Student: The target is an RNA 2',3'-cyclic phosphodiesterase from Thalassobacillus. Its site spans strands and loops, mixing aromatic side chains with many lysines and arginines.

The target sequence: MSNAHFFIGIPVTEPIRKKMTKWQSELKEKVSFKNWTNPEDLHITLKFLGGADITDVKNVNERLQHTDFPAPFSLNIDSLSYFGKSERPRVVFGGVEKNDVLFKMQSQVEHIAAEAGFPKENRSYHPHITLAKKWDFNQPNVTPGWLEGYQAKMEMKVDRFHIYRIHPGKKPKYEAVATILLK

The starting minibinder, 72 residues long: DEAFDELLAFLRRAGPGGFGPDEYDDAVDLRRLAKNPDDPDELAEEAAQYAEDELSDEEARRFYRLLERVAQ

A model of the two together, with the target as the first chain:
């Protein structure tokens, strides 16, 4: 049997969840995606861990709990953007404005995960909040620029992050199994 | 499970947003579709969308070979 899979991520705050949920509703009037993120699953990923047993997860959590992370800070959540083709995006997401504190925290998390046996990623970190994915081809393509009306410039306070367990096929899909409070 | 683990390892090297729970979910869906031969159009659509958006031609060829192994 495959191990359960885990990742480390920042939950969105209630105001952000409400805004993103409203945008999902508006987008559903325009386009069809095969997967829309459940509002309770909205998050910013810090690190994907992968398959792990309970001992590995406890080890990661212990290391995280004893790390001096930055004090609580704020992120700016800006406009919707996409991955894939502009006329038929594969992913639509809420953008996260570059934030040095976030990148420092992500680097610390990645280092701790690596010490616990979860390899570092080779690619640059691109924080985002996925709203929808997997374009449904039973519809016409959109005109480029169709996302221009989705600008929020909202501030989101970050005072915690979680280790999440993934439950494929469930809604909500992600279960917080440990919480790291910023101090 | 070994073929799926190789698919996951391959996908961790691809993708514009890095590898996270969304990419893991995509891999799980691809495995489910690969093992269900009665819906080949859905598998082809999801695999092609991923390959066209994320992979070079060489990476795409390896990706499709991995999917064949996952289907077994």
């Amino acid at each position: 049997m495959s191990n359960a899979h885990f990742f480390i991520g920042i939950p969105v705050t209630e105001p952000i969840r409400k805004k993103m949920t409203k945008w999902q509703s508006e987008l559903k009037e325009k386009v069809s995606f095969k997967n829309w993120t459940n509002p309770e699953d909205l998050h910013i990923t810090l690190k994907f861990l992968g398959g792990a047993d309970i001992t590995d997860v406890k080890n990661v959590n212990e290391r995280l709990q004893h790390t001096d992370f930055p004090a609580p800070f704020s992120l700016n959540i800006d406009s919707l953007s996409y991955f894939g083709k502009s006329e038929r995006p594969r992913v639509v997401f809420g953008g996260v404005e570059k934030n040095d504190v976030l990148f420092k925290m992500q680097s610390q998390v990645e280092h701790i995960a690596a010490e616990a046996g979860f390899p570092k990623e080779n690619r640059s970190y691109h924080p985002h909040i996925t709203l929808a994915k997997k374009w449904d081809f039973n519809q016409p393509n959109v005109t480029p620029g169709w996302l221009e009306g989705y600008q929020a410039k909202m501030e989101m306070k970050v005072d915690r992050f979680h280790i999440y367990r993934i439950h494929p096929g469930k809604k909500p899909k992600y279960e917080a199994v440990a919480t790291i409070l910023l101090k | 499970d070994e073929a799926f683990d190789e698919l996951l390892a391959f996908l961790r090297r691809a993708g514009p947003g890095g590898f996270g729970p969304d990419e893991y979910d995509d891999a799980v869906d691809l495995r489910r579709l690969a093992k269900n031969p009665d819906d080949p159009d859905e598998l082809a659509e999801e695999a092609a969308q991923y390959a066209e958006d994320e992979l070079s031609d060489e990476e795409a060829r390896r990706f499709y070979r991995l999917l064949e192994r996952v289907a077994q």

How should I read the results?

Tutor: Every structure and every change in binding is computed, with nothing measured. Each variant makes swaps in the working design, the best binder so far, and is compared with it.

Student: What does Y50W do? This helix 3 tyrosine rests against target R90.

Tutor: It brings a predicted gain and enters the working design. Tryptophan keeps that contact, and its broader ring probably suits the arginine's flat, charged end better.

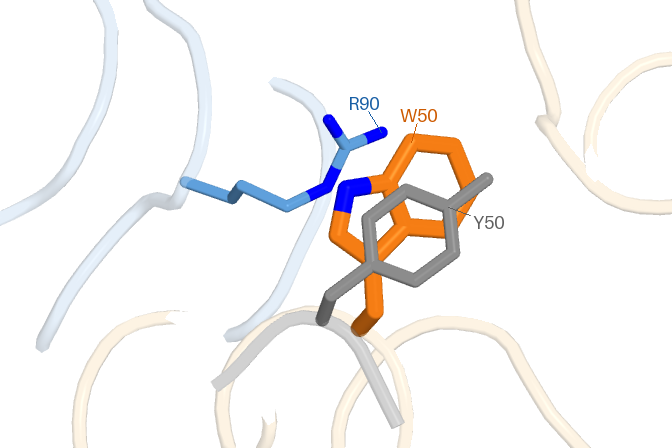
Y50W beside target R90, with the old side chain gray, the new one orange and the target's residues blue. These views use one predicted model apiece and draw its polar contacts as dashes; some don't hold up in repeat predictions, and the text doesn't count them.

Student: And D26A, in helix 2? The aspartate forms salt bridges with target R90, K133 and K134.

Tutor: That is predicted to weaken binding, so aspartate stays. Alanine makes no lasting contact, which suggests this positive cluster needs an acidic partner.

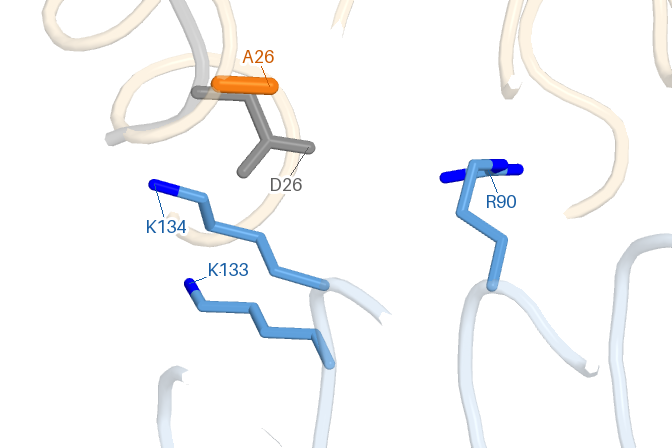
D26A with target R90, K133 and K134.

Student: What about R12K+Y24R? Binder R12 pairs with target E121 and hydrogen-bonds to the target's F48 backbone. Binder Y24 lies against target H5 and F48, hydrogen-bonding to the histidine.

Tutor: The predicted loss is large, and both swaps are dropped. The binder cannot be placed reliably, so its new contacts are unknown. Losing the aromatic ring may matter, but neither swap is tested alone.

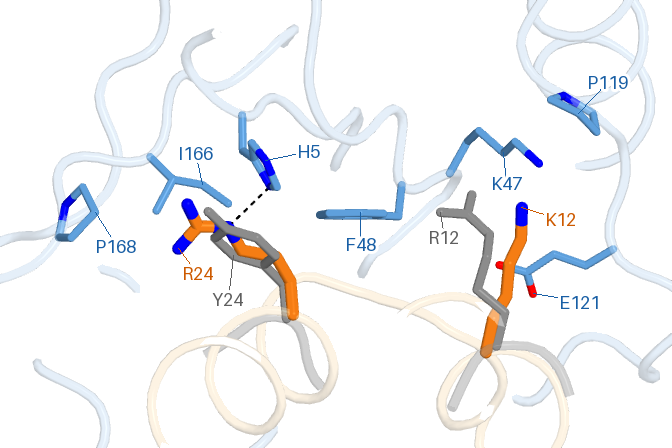
R12K+Y24R with target H5, K47, F48 and E121.

Student: R12V+F19L changes that same arginine, plus a loop phenylalanine that touches target F48. How does it fare?

Tutor: It is inferior by the score and is set aside. Valine touches target F48 but lacks the salt bridge, while leucine meets target Y125 instead. Binder Y24 also loses its hydrogen bond. Either swap could be responsible.

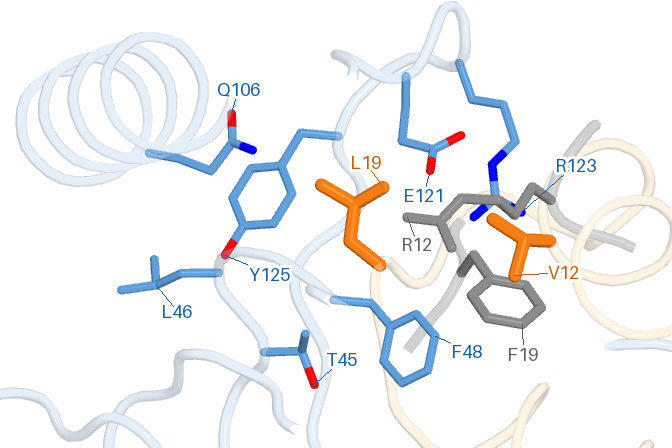
R12V+F19L with target F48, E121, R123 and Y125.

Student: How about G20Y+D22T? The glycine just grazes target T45 and F48, while the aspartate nestles against target T130 and K133, hydrogen-bonding to both.

Tutor: The pair is predicted to weaken binding greatly and is discarded. Tyrosine lies against target T45, F48 and E121, but threonine retains only packing with target K133, and binder F19 leaves target F48. Crowding in the loop, the missing acid, or both may be the cause.

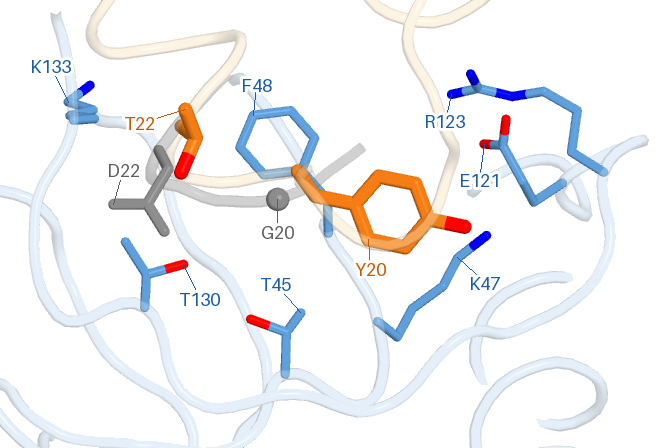
G20Y+D22T with target T45, F48, E121, T130 and K133.

Student: Binder P21, at the start of helix 2, sits against target F7, T45 and Y174. What happens with P21L?

Tutor: A large predicted loss, so proline remains. Leucine adds target H43, F48 and I166 but gives up T45, and binder F19 and D22 lose packing. The bulkier, more flexible residue probably unsettles its neighbours.

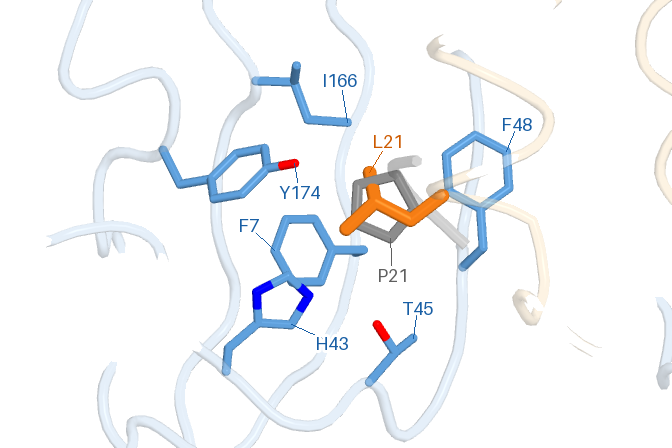
P21L among target F7, H43, T45, F48, I166 and Y174.

Student: And D53R? This helix 3 aspartate touches target G84 and K85 and forms a salt bridge with target R88.

Tutor: By the score it is far inferior, and it is not kept. Those contacts vanish, the new arginine sits near target R90, and binder D26, W50 and E54 lose contacts with that residue. Charge repulsion is the likely reason.

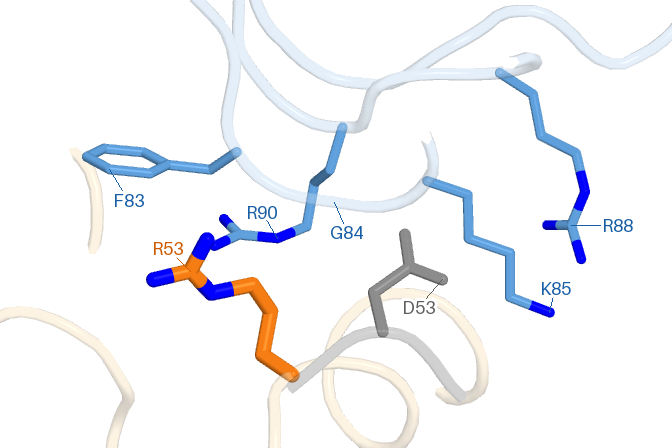
D53R with target G84, K85, R88 and R90.

Student: What of Q49F? The glutamine fits against target R90, K134, W135 and F137, with a hydrogen bond to the tryptophan's backbone.

Tutor: Predicted binding weakens sharply, so glutamine stays. Phenylalanine keeps only target R90 and F137. Its ring cannot supply that hydrogen bond, which seems to matter even among aromatic neighbours.

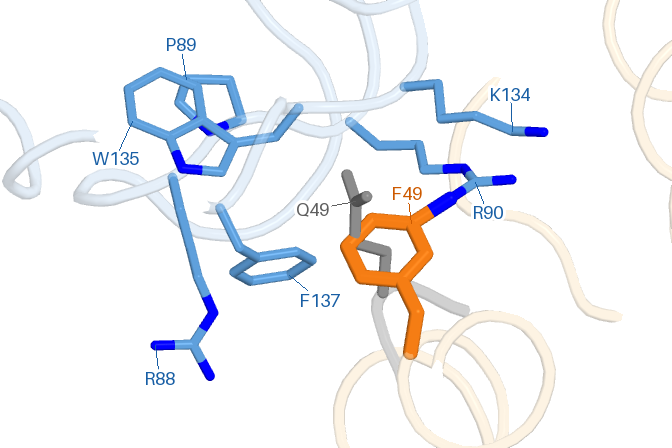
Q49F with target R90, K134, W135 and F137.

Student: G15Q+P21L combines the earlier proline swap with a change to a glycine whose backbone hydrogen-bonds to target R123. What follows?

Tutor: Another large predicted loss, and neither swap is retained. Glutamine preserves the backbone bond and reaches target R90, while leucine again misses target T45. Since P21L does so poorly alone, it could account for the result.

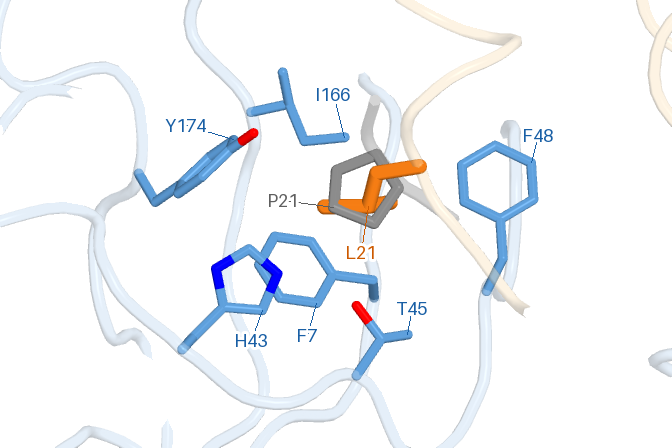
P21L with target F7, T45, F48, I166 and Y174.

Student: What does G17S do? That loop glycine only brushes target F83, H126 and H128.

Tutor: It is predicted to strengthen binding and joins Y50W in the working design. Binder S17 and R12 gain backbone hydrogen bonds to target R123, although binder R13 loses its own and R12 gives up its salt bridge. The loop may settle more favorably around the target's arginine.

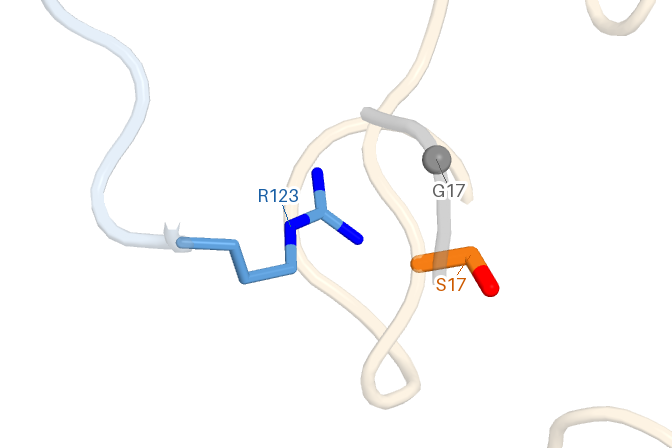
G17S beside target R123, with the old binder laid onto the new pose.

Student: And P16R+E54R? The proline now scarcely meets target R123, while the glutamate leans on target R90 and forms a salt bridge with it.

Tutor: This variant is superior by the score, so both swaps carry forward. Binder R16 still makes little contact, and binder R54 sits near the like charge of target R123, which hardly explains a gain. Elsewhere, binder W50 regains target R90, binder E52 meets target K85, and binder D53 hydrogen-bonds to the target's G84 backbone. Helix 3 may seat better, but neither swap can be credited alone.

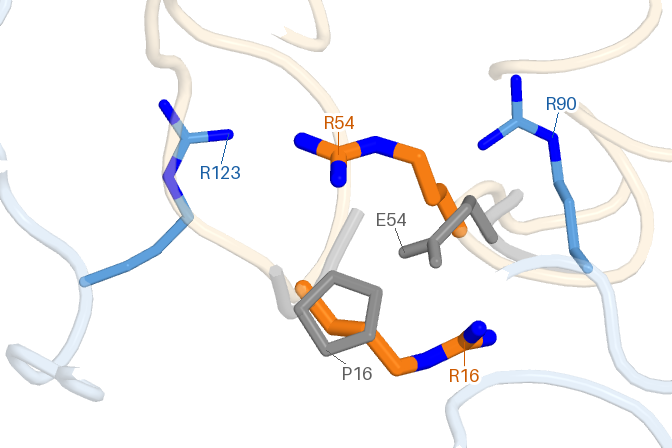
P16R+E54R with target R90 and R123.

Student: How does L11F+Y24V turn out? The leucine skims target R123. The tyrosine contacts target H5, F48 and I166 and still hydrogen-bonds to the histidine.

Tutor: It suffers a large predicted loss and is rejected. No dependable bound arrangement emerges. Both variants that replace binder Y24 end this way, suggesting the tyrosine is an anchor, though each includes another swap.

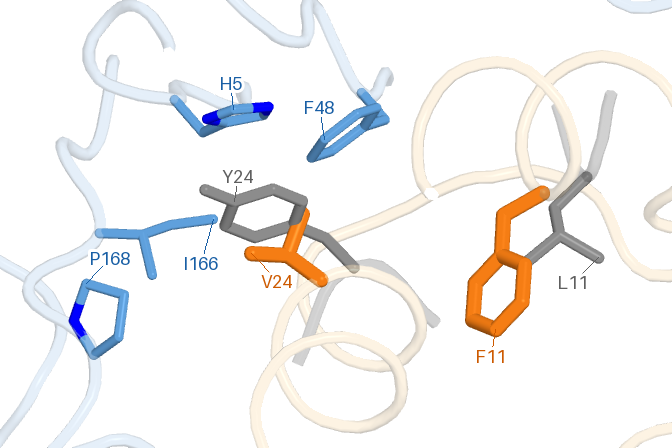
L11F+Y24V with target H5, F48, I166 and P168.

Student: What about L8E+R13S in helix 1? The leucine has only a glancing contact with target H5, as the arginine does with target R123.

Tutor: Predicted binding is about the same, and the working design stands. Glutamate touches and hydrogen-bonds to target H5, while serine stays marginal. Binder D22 loses its salt bridge to target K133, perhaps offsetting the new bond.

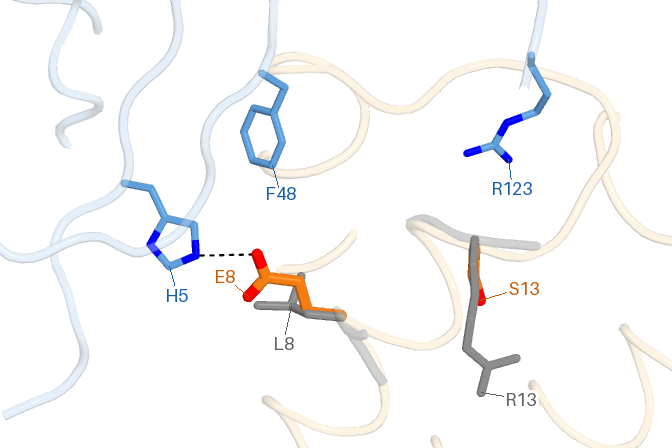
L8E+R13S with target H5, F48 and R123.

Student: And L8E alone, replacing that leucine near target H5?

Tutor: It is roughly level by the score and is not adopted. The same hydrogen bond appears and the same salt bridge goes, so R13S apparently matters little in the pair.

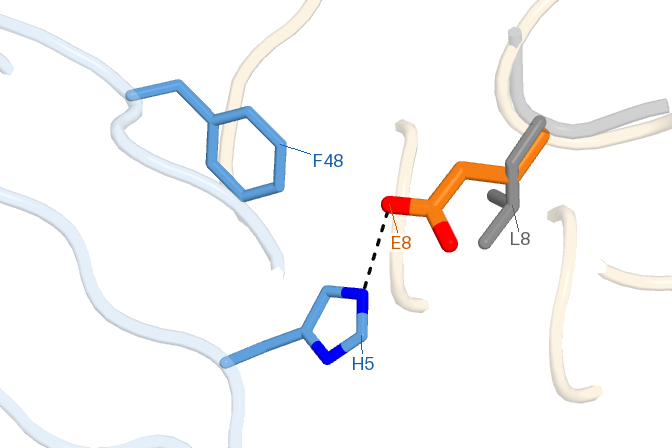
L8E with target H5 and F48.

Student: What does V70I do? This helix 4 valine has no persistent contact with the target.

Tutor: There is essentially no predicted change, so valine stays. Isoleucine makes no lasting contact either, as expected for a conservative swap away from the interface.

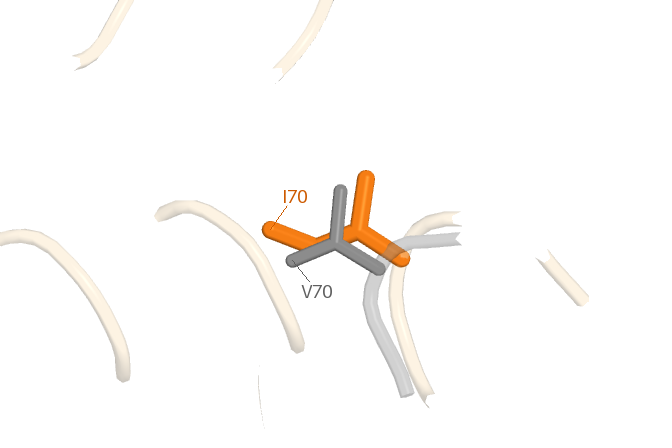
V70I, with no target residue close enough to be drawn.

Student: Which design is best overall?

Tutor: The one carrying P16R+G17S+Y50W+E54R. It shows a large predicted gain over the start, and its interface is modelled with confidence.

Its sequence: DEAFDELLAFLRRAGRSGFGPDEYDDAVDLRRLAKNPDDPDELAEEAAQWAEDRLSDEEARRFYRLLERVAQ

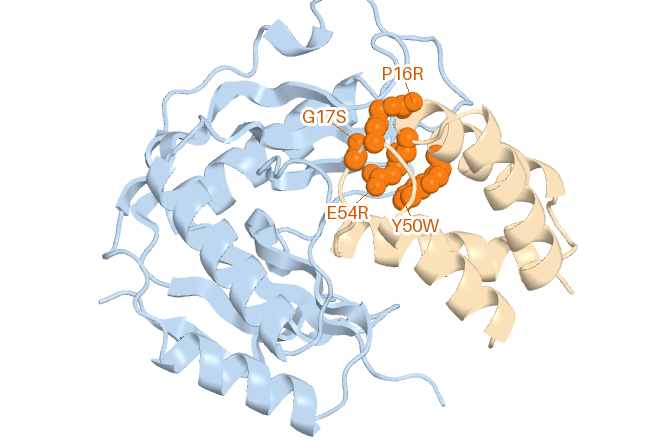
The whole final complex, with the target pale blue, the binder pale orange and the side chains of P16R+G17S+Y50W+E54R as orange spheres.

Student: So what does this target want from a binder?

Tutor: The predictions favor acids facing its lysines and arginines. The clearest cases are binder D26, against target R90, K133 and K134, and binder D53, near target G84 and R90. They also favor a broad aromatic ring at binder position 50, against target R90, and a glutamine at binder position 49 to bond with the target's W135 backbone.

On the target's strands, they favor compact binder P21 against target F7, T45 and Y174. Binder Y24, D22 and F19 look worth keeping too, though that evidence comes from paired swaps. Around target R123, they favor a loop offering backbone hydrogen bonds, with serine at binder position 17. Arginines at binder positions 16 and 54 are supported only together.

In the binder, the predictions argue against removing the acid at 26, reversing the charge at 53, or putting bulky hydrophobic side chains at 21 or 49. Extra contacts appear to offer little when they displace existing ones.